# Shaping a minibinder against an Amycolatopsis anti-sigma factor antagonist

The starting design is a 70-residue minibinder that lays two helices and an N-terminal loop against an anti-sigma factor antagonist from Amycolatopsis, or possibly one domain of that protein. Every structure and every change in binding described here is computed, not measured.

Target sequence: MLERRGESGPRLRVRTGRPVPAVVVVHVDGEIDAMTSPELEAVVREAAAALPEVLVLDVHDVRFCGASGVGVLLRARDLVAAAGGTLRLAGAPAAVRRPLEVLGLAGEFETCTRAVVTLPAPRRPVEYDVWDAGFR

Starting binder sequence: SNELFEGLDEDEAEQKVEDYEADLANLRRLLRAGDNPEAIRKLIELYEEDLKDAKEHYAELRRENEAAQQ

This is the structural model for those sequences.
Amino acid sequence: MLERRGESGPRLRVRTGRPVPAVVVVHVDGEIDAMTSPELEAVVREAAAALPEVLVLDVHDVRFCGASGVGVLLRARDLVAAAGGTLRLAGAPAAVRRPLEVLGLAGEFETCTRAVVTLPAPRRPVEYDVWDAGFR
Amino acid sequence: SNELFEGLDEDEAEQKVEDYEADLANLRRLLRAGDNPEAIRKLIELYEEDLKDAKEHYAELRRENEAAQQ
Repeated sequence: MLERRGESGPRLRVRTGRPVPAVVVVHVDGEIDAMTSPELEAVVREAAAALPEVLVLDVHDVRFCGASGVGVLLRARDLVAAAGGTLRLAGAPAAVRRPLEVLGLAGEFETCTRAVVTLPAPRRPVEYDVWDAGFR
Repeated sequence: SNELFEGLDEDEAEQKVEDYEADLANLRRLLRAGDNPEAIRKLIELYEEDLKDAKEHYAELRRENEAAQQ
């Protein structure tokens, strides 16, 4: 489904892909607030249940991240870690970065580039384009 | 020059104001609940500044659009 921001479009669009068995990518587009954050959290919980070594949360297209969004990011990191994986943020737009910085949490998230994910040792680095990850 | 508002059209700028207003209302309720008040106050201060900037940006876009229609 192709959607655009506007009068009747969704304020949050979340897409999931699994480019390789070890990696799940969740792409977030739009606004993370009290009304939309439950949807994002549900998607991340499902993605973590697939037991990836790395869950990439691609936040490049996030235009707003309120307090509820910060909470989702922290809980997502903990959930993935509890499942044996690692959460990584791809991107850090000001909307996401600034609230994390104010709370002293900027260093609490591993990061990666949108185009490249390095798997934990002993595995070799894997390169792939997130946009070619089979998004629907 | 503010990354938060870069490239927004008028409808998107209005939505940004509404997003900050809703977020601040939620934060003020959480502050009254008393859990983690230092973190909540820091976020309130950040988003109050952002709301002020969002309103100024929205007002500027409205003025520009009205001028372009004349």

The binder's first helix runs along the target's Arg63 to Ala67 stretch, with Asp19, Tyr20 and Asp23 gathered around target Phe64. Its second helix faces target Arg98, Pro99, Val102 and Leu103. From the N-terminal loop, binder Glu3 and Leu4 reach target Ala94 and its neighbours.

Each candidate carries one mutation and is compared with the incumbent, the best design up to that point.

## The edges of the helical face

With D50H, binding is expected to fall far below that of the incumbent. Binder Asp50, on the second helix, forms a salt bridge with target Arg98, whereas the histidine candidate cannot be placed reliably on the target. Histidine is mostly uncharged at neutral pH, so the lost charge pairing is a likely cause.

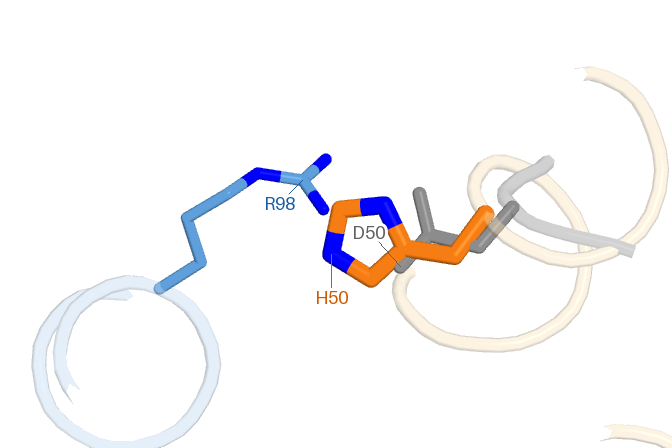
D50H overlaid on the earlier pose beside target Arg98, with the old side chain gray, the new one orange and target residues blue. Throughout, dashed lines are the polar contacts of just the one model drawn; the discussion ignores those that don't recur across predictions.

K42V is predicted to lower affinity sharply. Binder Lys42 rests against target Val102, and with valine the modelled complex becomes uncertain. Lysine's long hydrocarbon stem can serve as a nonpolar surface. Valine is probably too short to replace it, and its branching also suits a helix less well.

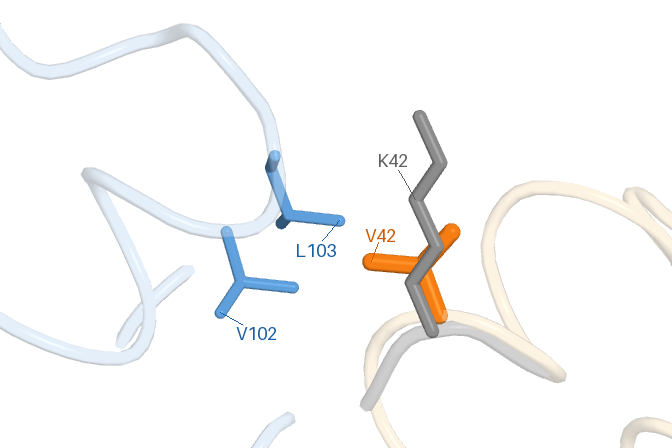
K42V overlaid on the earlier pose, with target Val102 and Leu103.

In the model, D50E moves binding neither appreciably up nor down. Binder Glu50 keeps the salt bridge to target Arg98 and also lies against that side chain. Together with the histidine result, this suggests that negative charge matters here more than exact length. Asp50 stays.

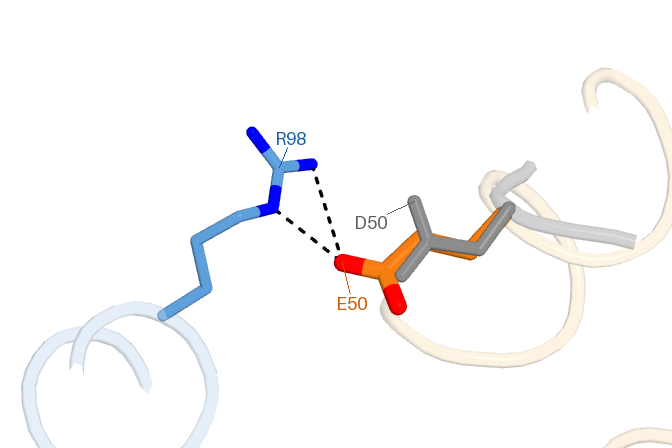
D50E beside target Arg98.

L27Y likely means much worse binding. Binder Leu27, on the first helix, touches target Ala67, but tyrosine leaves the candidate without a dependable docking position. A large, rigid ring may be hard to accommodate where the binder comes this close to the target.

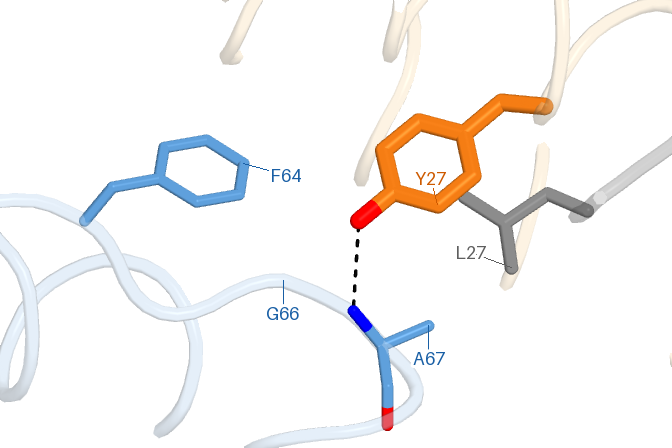
L27Y with target Phe64, Gly66 and Ala67.

## In and around the central patch

Introduced into the incumbent, E45A boosts predicted binding. Neither glutamate nor alanine at this second-helix position makes a lasting contact with the target, so the contacts do not explain the gain. Alanine may steady the helix or relieve repulsion within a very acidic binder. The candidate becomes the incumbent, and Ala45 is carried forward.

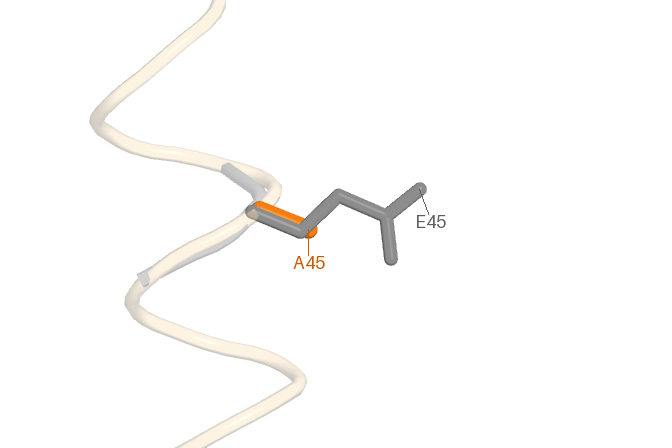
E45A, with no target residue near enough to be drawn.

With Y47F, binding is expected to decrease. Binder Tyr47 hydrogen-bonds to the backbone of target Cys65 and lies against Gly66. Phenylalanine keeps the Gly66 contact and adds one with Pro99, but it has no hydroxyl for the hydrogen bond. The added nonpolar contact apparently does not make up for that loss.

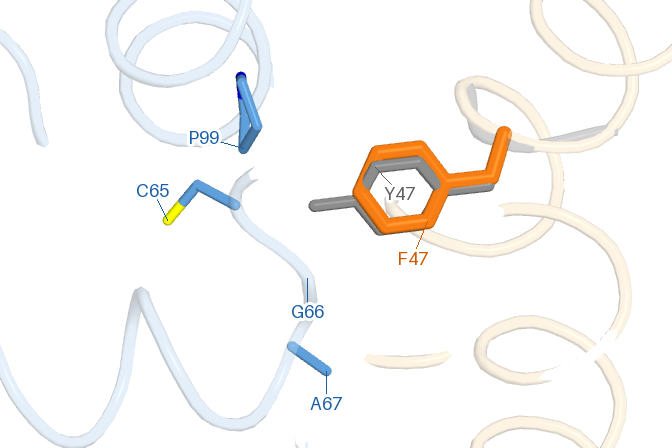
Y47F with target Cys65, Gly66, Ala67 and Pro99.

A39L is computed to be strongly affinity-lowering. Binder Ala39 only grazes target Leu103, and the leucine candidate yields no trustworthy complex. A light contact need not mean there is room to fill, and the larger side chain may hold the surfaces apart.

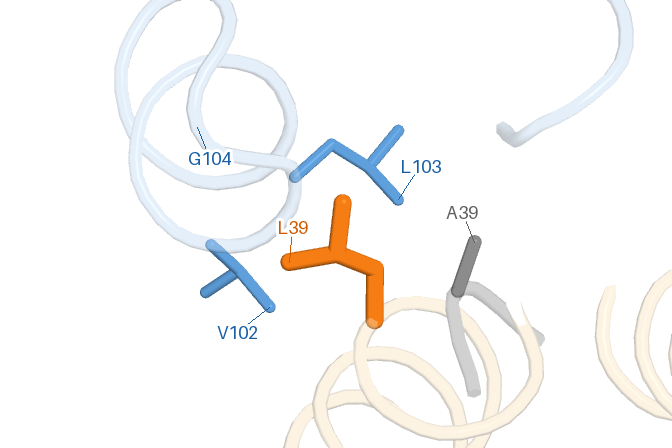
A39L with target Val102, Leu103 and Gly104.

According to the model, L27M moves binding downward. Binder Met27 still meets target Ala67, while binder Lys42 trades its contact with target Val102 for one with Leu103. Methionine preserves the nonpolar character, but its longer, more flexible chain seems to fit less well than leucine.

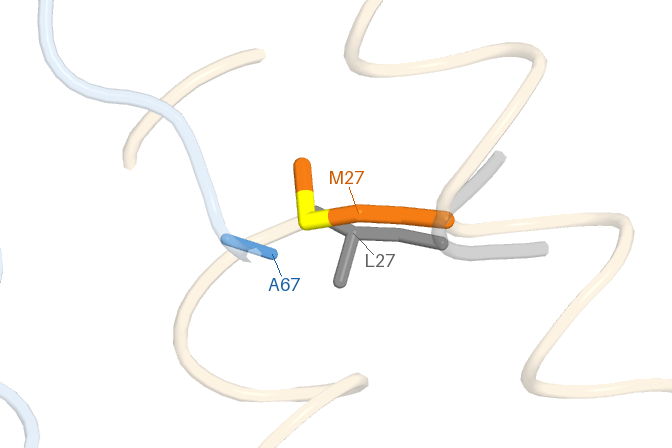
L27M beside target Ala67.

The forecast for L43Q is much weaker binding. Binder Leu43 sits among target Ala67, Pro99 and Leu103, spanning the two target segments that the helices cover. With glutamine, no convincing arrangement emerges. A polar amide probably gives up its bonds to water here without finding partners to replace them.

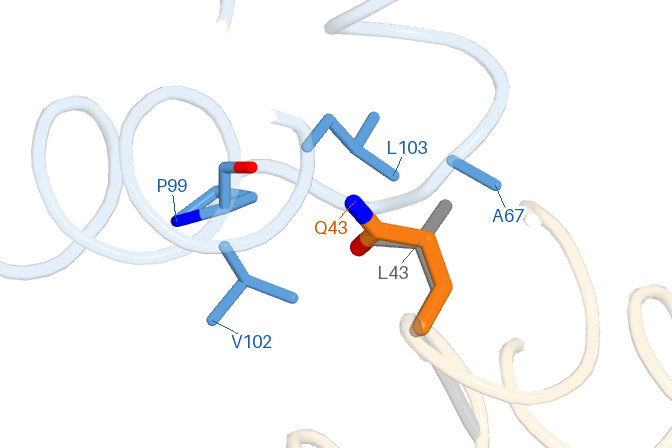
L43Q overlaid on the earlier pose, with target Ala67, Pro99, Val102 and Leu103.

Placed in the incumbent, Y47K severely impairs predicted binding. It removes the ring that covers target Gly66 and the hydroxyl that engages the Cys65 backbone, and the model cannot settle on a complex. Since phenylalanine costs less, the ring itself appears valuable, although lysine's charge may add a penalty of its own.

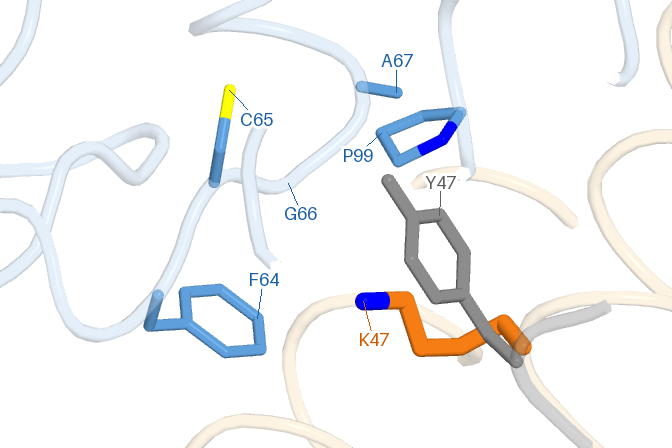
Y47K overlaid on the earlier pose, with target Phe64, Cys65, Gly66, Ala67 and Pro99.

With L27E, binding is expected to drop steeply. Binder Glu27 replaces the nonpolar contact at target Ala67 with a hydrogen bond to its backbone and touches Gly66, but the whole binder shifts. Binder Tyr47 now meets target Phe64, while Asp19 leaves that ring and Glu3 loses its hydrogen bond to target Ala94. Binder Asp23 also replaces Asp19 near the like-charged target Asp33.

A new hydrogen bond can thus come at the expense of the wider fit. The three substitutions at position 27 suggest a need for both leucine's shape and its nonpolar character.

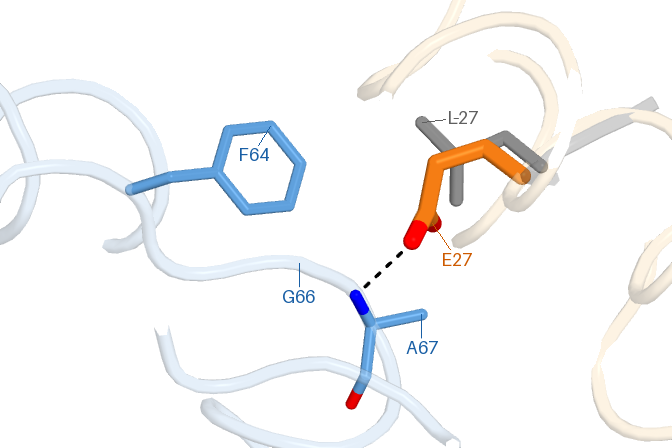
L27E with target Phe64, Gly66 and Ala67, the old binder superimposed on the new pose.

K42Y is predicted to reduce affinity greatly. In place of binder Lys42 lying along target Val102, there is a bulky ring, and the binder's placement becomes doubtful. Valine fares similarly, so hydrophobicity alone seems insufficient. Lysine's flexible reach, its charge, or both may be needed.

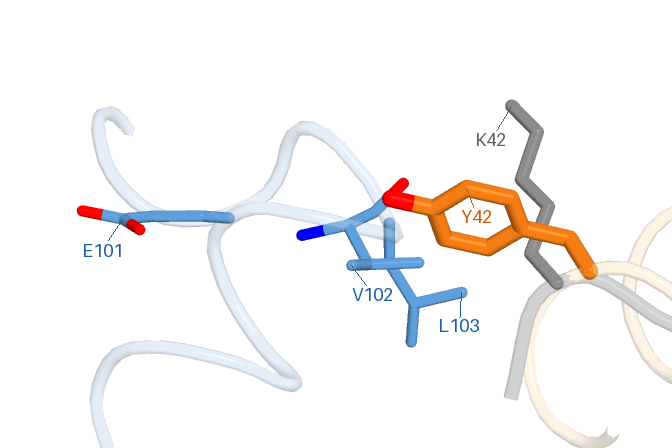
K42Y overlaid on the earlier pose, with target Glu101, Val102 and Leu103.

## Around the target's Phe64

In the model, K16R moves binding upward. Binder Lys16 hydrogen-bonds to the backbone of target Arg63. Arginine retains that bond, adds a salt bridge to target Glu31 and leans against Phe64, while binder Gln15 gains a contact with target Arg11.

The broad guanidinium group can engage several partners at once, which apparently outweighs its closeness to the positive target residues Arg11 and Arg63. This candidate becomes the incumbent, carrying Arg16 alongside Ala45.

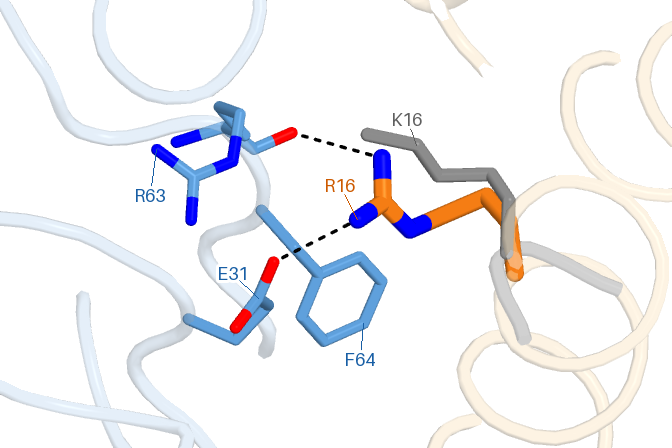
K16R with target Glu31, Arg63 and Phe64.

Y20Q likely gives far poorer binding. Binder Tyr20 lies against target Phe64, and the glutamine candidate finds no well-defined position on the target. A smaller, polar side chain presumably cannot reproduce the contact between two aromatic residues.

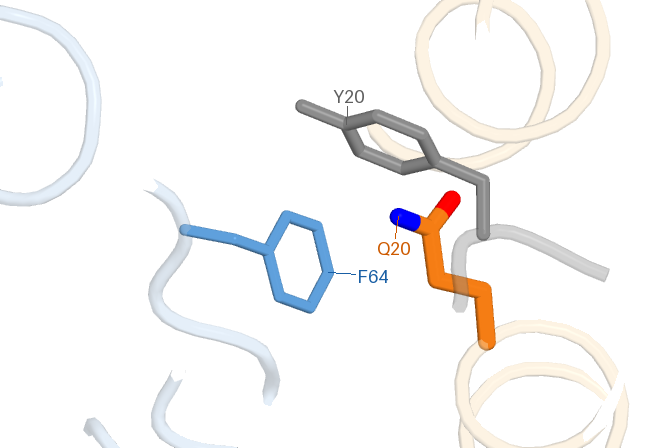
Y20Q beside target Phe64.

## Against the target's Ala94 to Leu103 segment

Substituted into the incumbent, L4F greatly weakens computed binding. Binder Leu4 nestles against target Ala94 and Ala95, whereas phenylalanine touches Ala94 and Arg98. Neighbouring binder Glu3 loses its hold on Ala94, including the backbone hydrogen bond, and its salt bridge to target Arg97. The ring seems to displace the loop, so much of the cost may arise next door.

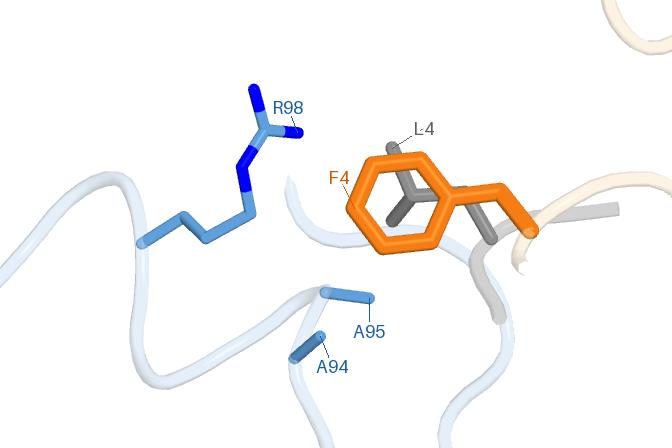
L4F with target Ala94, Ala95 and Arg98.

With L46I, binding is expected to decline. Both side chains at this binder position contact target Arg98, Pro99 and Val102, and the only other change is that binder Arg16 is no longer close to target Arg11. These contacts do not explain the decline. Isoleucine branches nearer the backbone, which may worsen the fit or strain the helix.

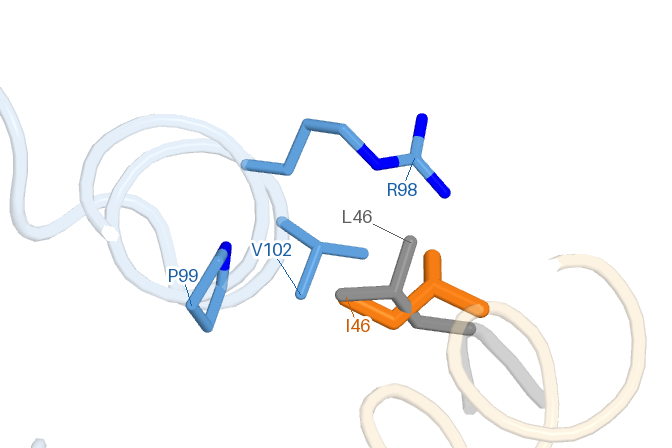
L46I with target Arg98, Pro99 and Val102.

L43I is also predicted to be affinity-lowering. Binder Ile43 keeps target Pro99 and Leu103 but misses Ala67. Binder Lys42 loses target Val102, and binder Arg16 again moves away from target Arg11. The penalty is smaller than for glutamine, suggesting that nonpolar character is the basic requirement and leucine's shape completes the fit.

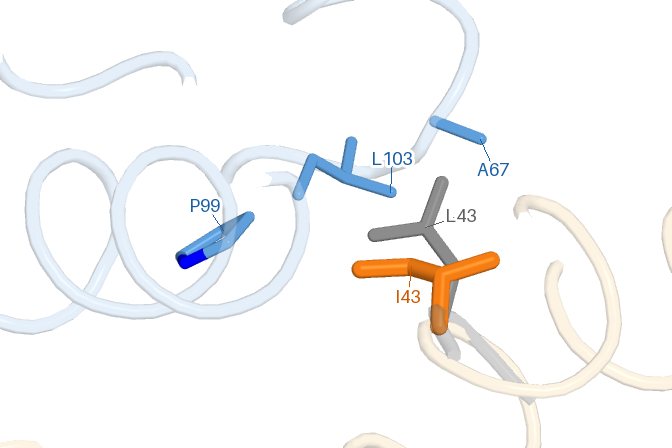
L43I with target Ala67, Pro99 and Leu103.

## Beside the target's Glu31 and Arg63

According to the model, R16A moves binding far downward. Alanine gives up binder Arg16's contacts with target Glu31, Arg63 and Phe64 and makes no persistent ones of its own. The binder shifts, its Gln15 leaves target Arg11, and its Glu3 loses the hydrogen bond to target Ala94. A long hydrogen-bond donor at position 16 therefore seems to help hold the whole binder in place.

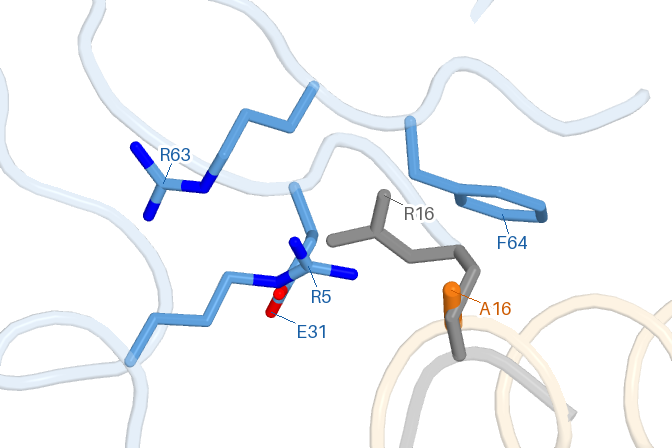
R16A with target Arg5, Glu31, Arg63 and Phe64.

## What the target asks of a binder

The best design overall is K16R/E45A. It is predicted to bind far better than the starting design, and its interface is modelled with confidence.

Final binder sequence: SNELFEGLDEDEAEQRVEDYEADLANLRRLLRAGDNPEAIRKLIALYEEDLKDAKEHYAELRRENEAAQQ

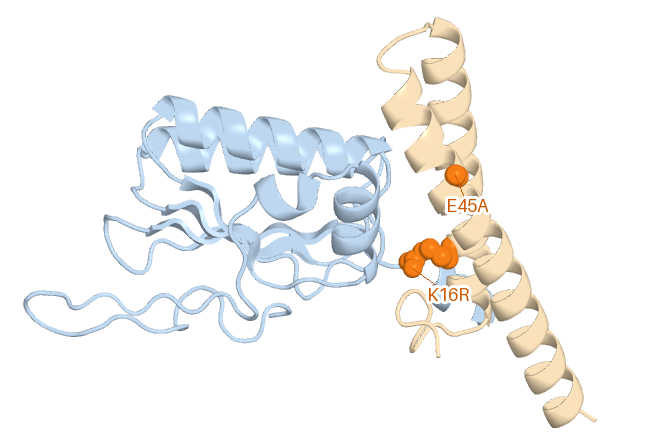
The final complex, with the target pale blue, the binder pale orange and the side chains that differ from the start as orange spheres.

The predictions favor a nonpolar centre built from leucines: binder Leu27 at target Ala67, Leu43 between Ala67, Pro99 and Leu103, and Leu46 along Arg98, Pro99 and Val102. They favor tyrosine at binder position 20, against target Phe64, and at 47, where the ring covers target Gly66 and the hydroxyl can reach the Cys65 backbone.

Around this centre, the preferred binder residues are arginine at 16 for target Glu31, Arg63 and Phe64, lysine at 42 along target Val102, and either acidic residue at 50 for target Arg98. Leucine at 4 keeps binder Glu3 within reach of target Ala94 and Arg97. Alanine is favored at 45, although it makes no stable contact with the target.

The predictions argue against added bulk at binder positions 4, 27 and 39, and against the polar or charged replacements tried at 20, 27, 43 and 47. They also disfavor isoleucine at 43 or 46, valine or tyrosine at 42, losing the negative charge at 50, and trimming position 16 to alanine.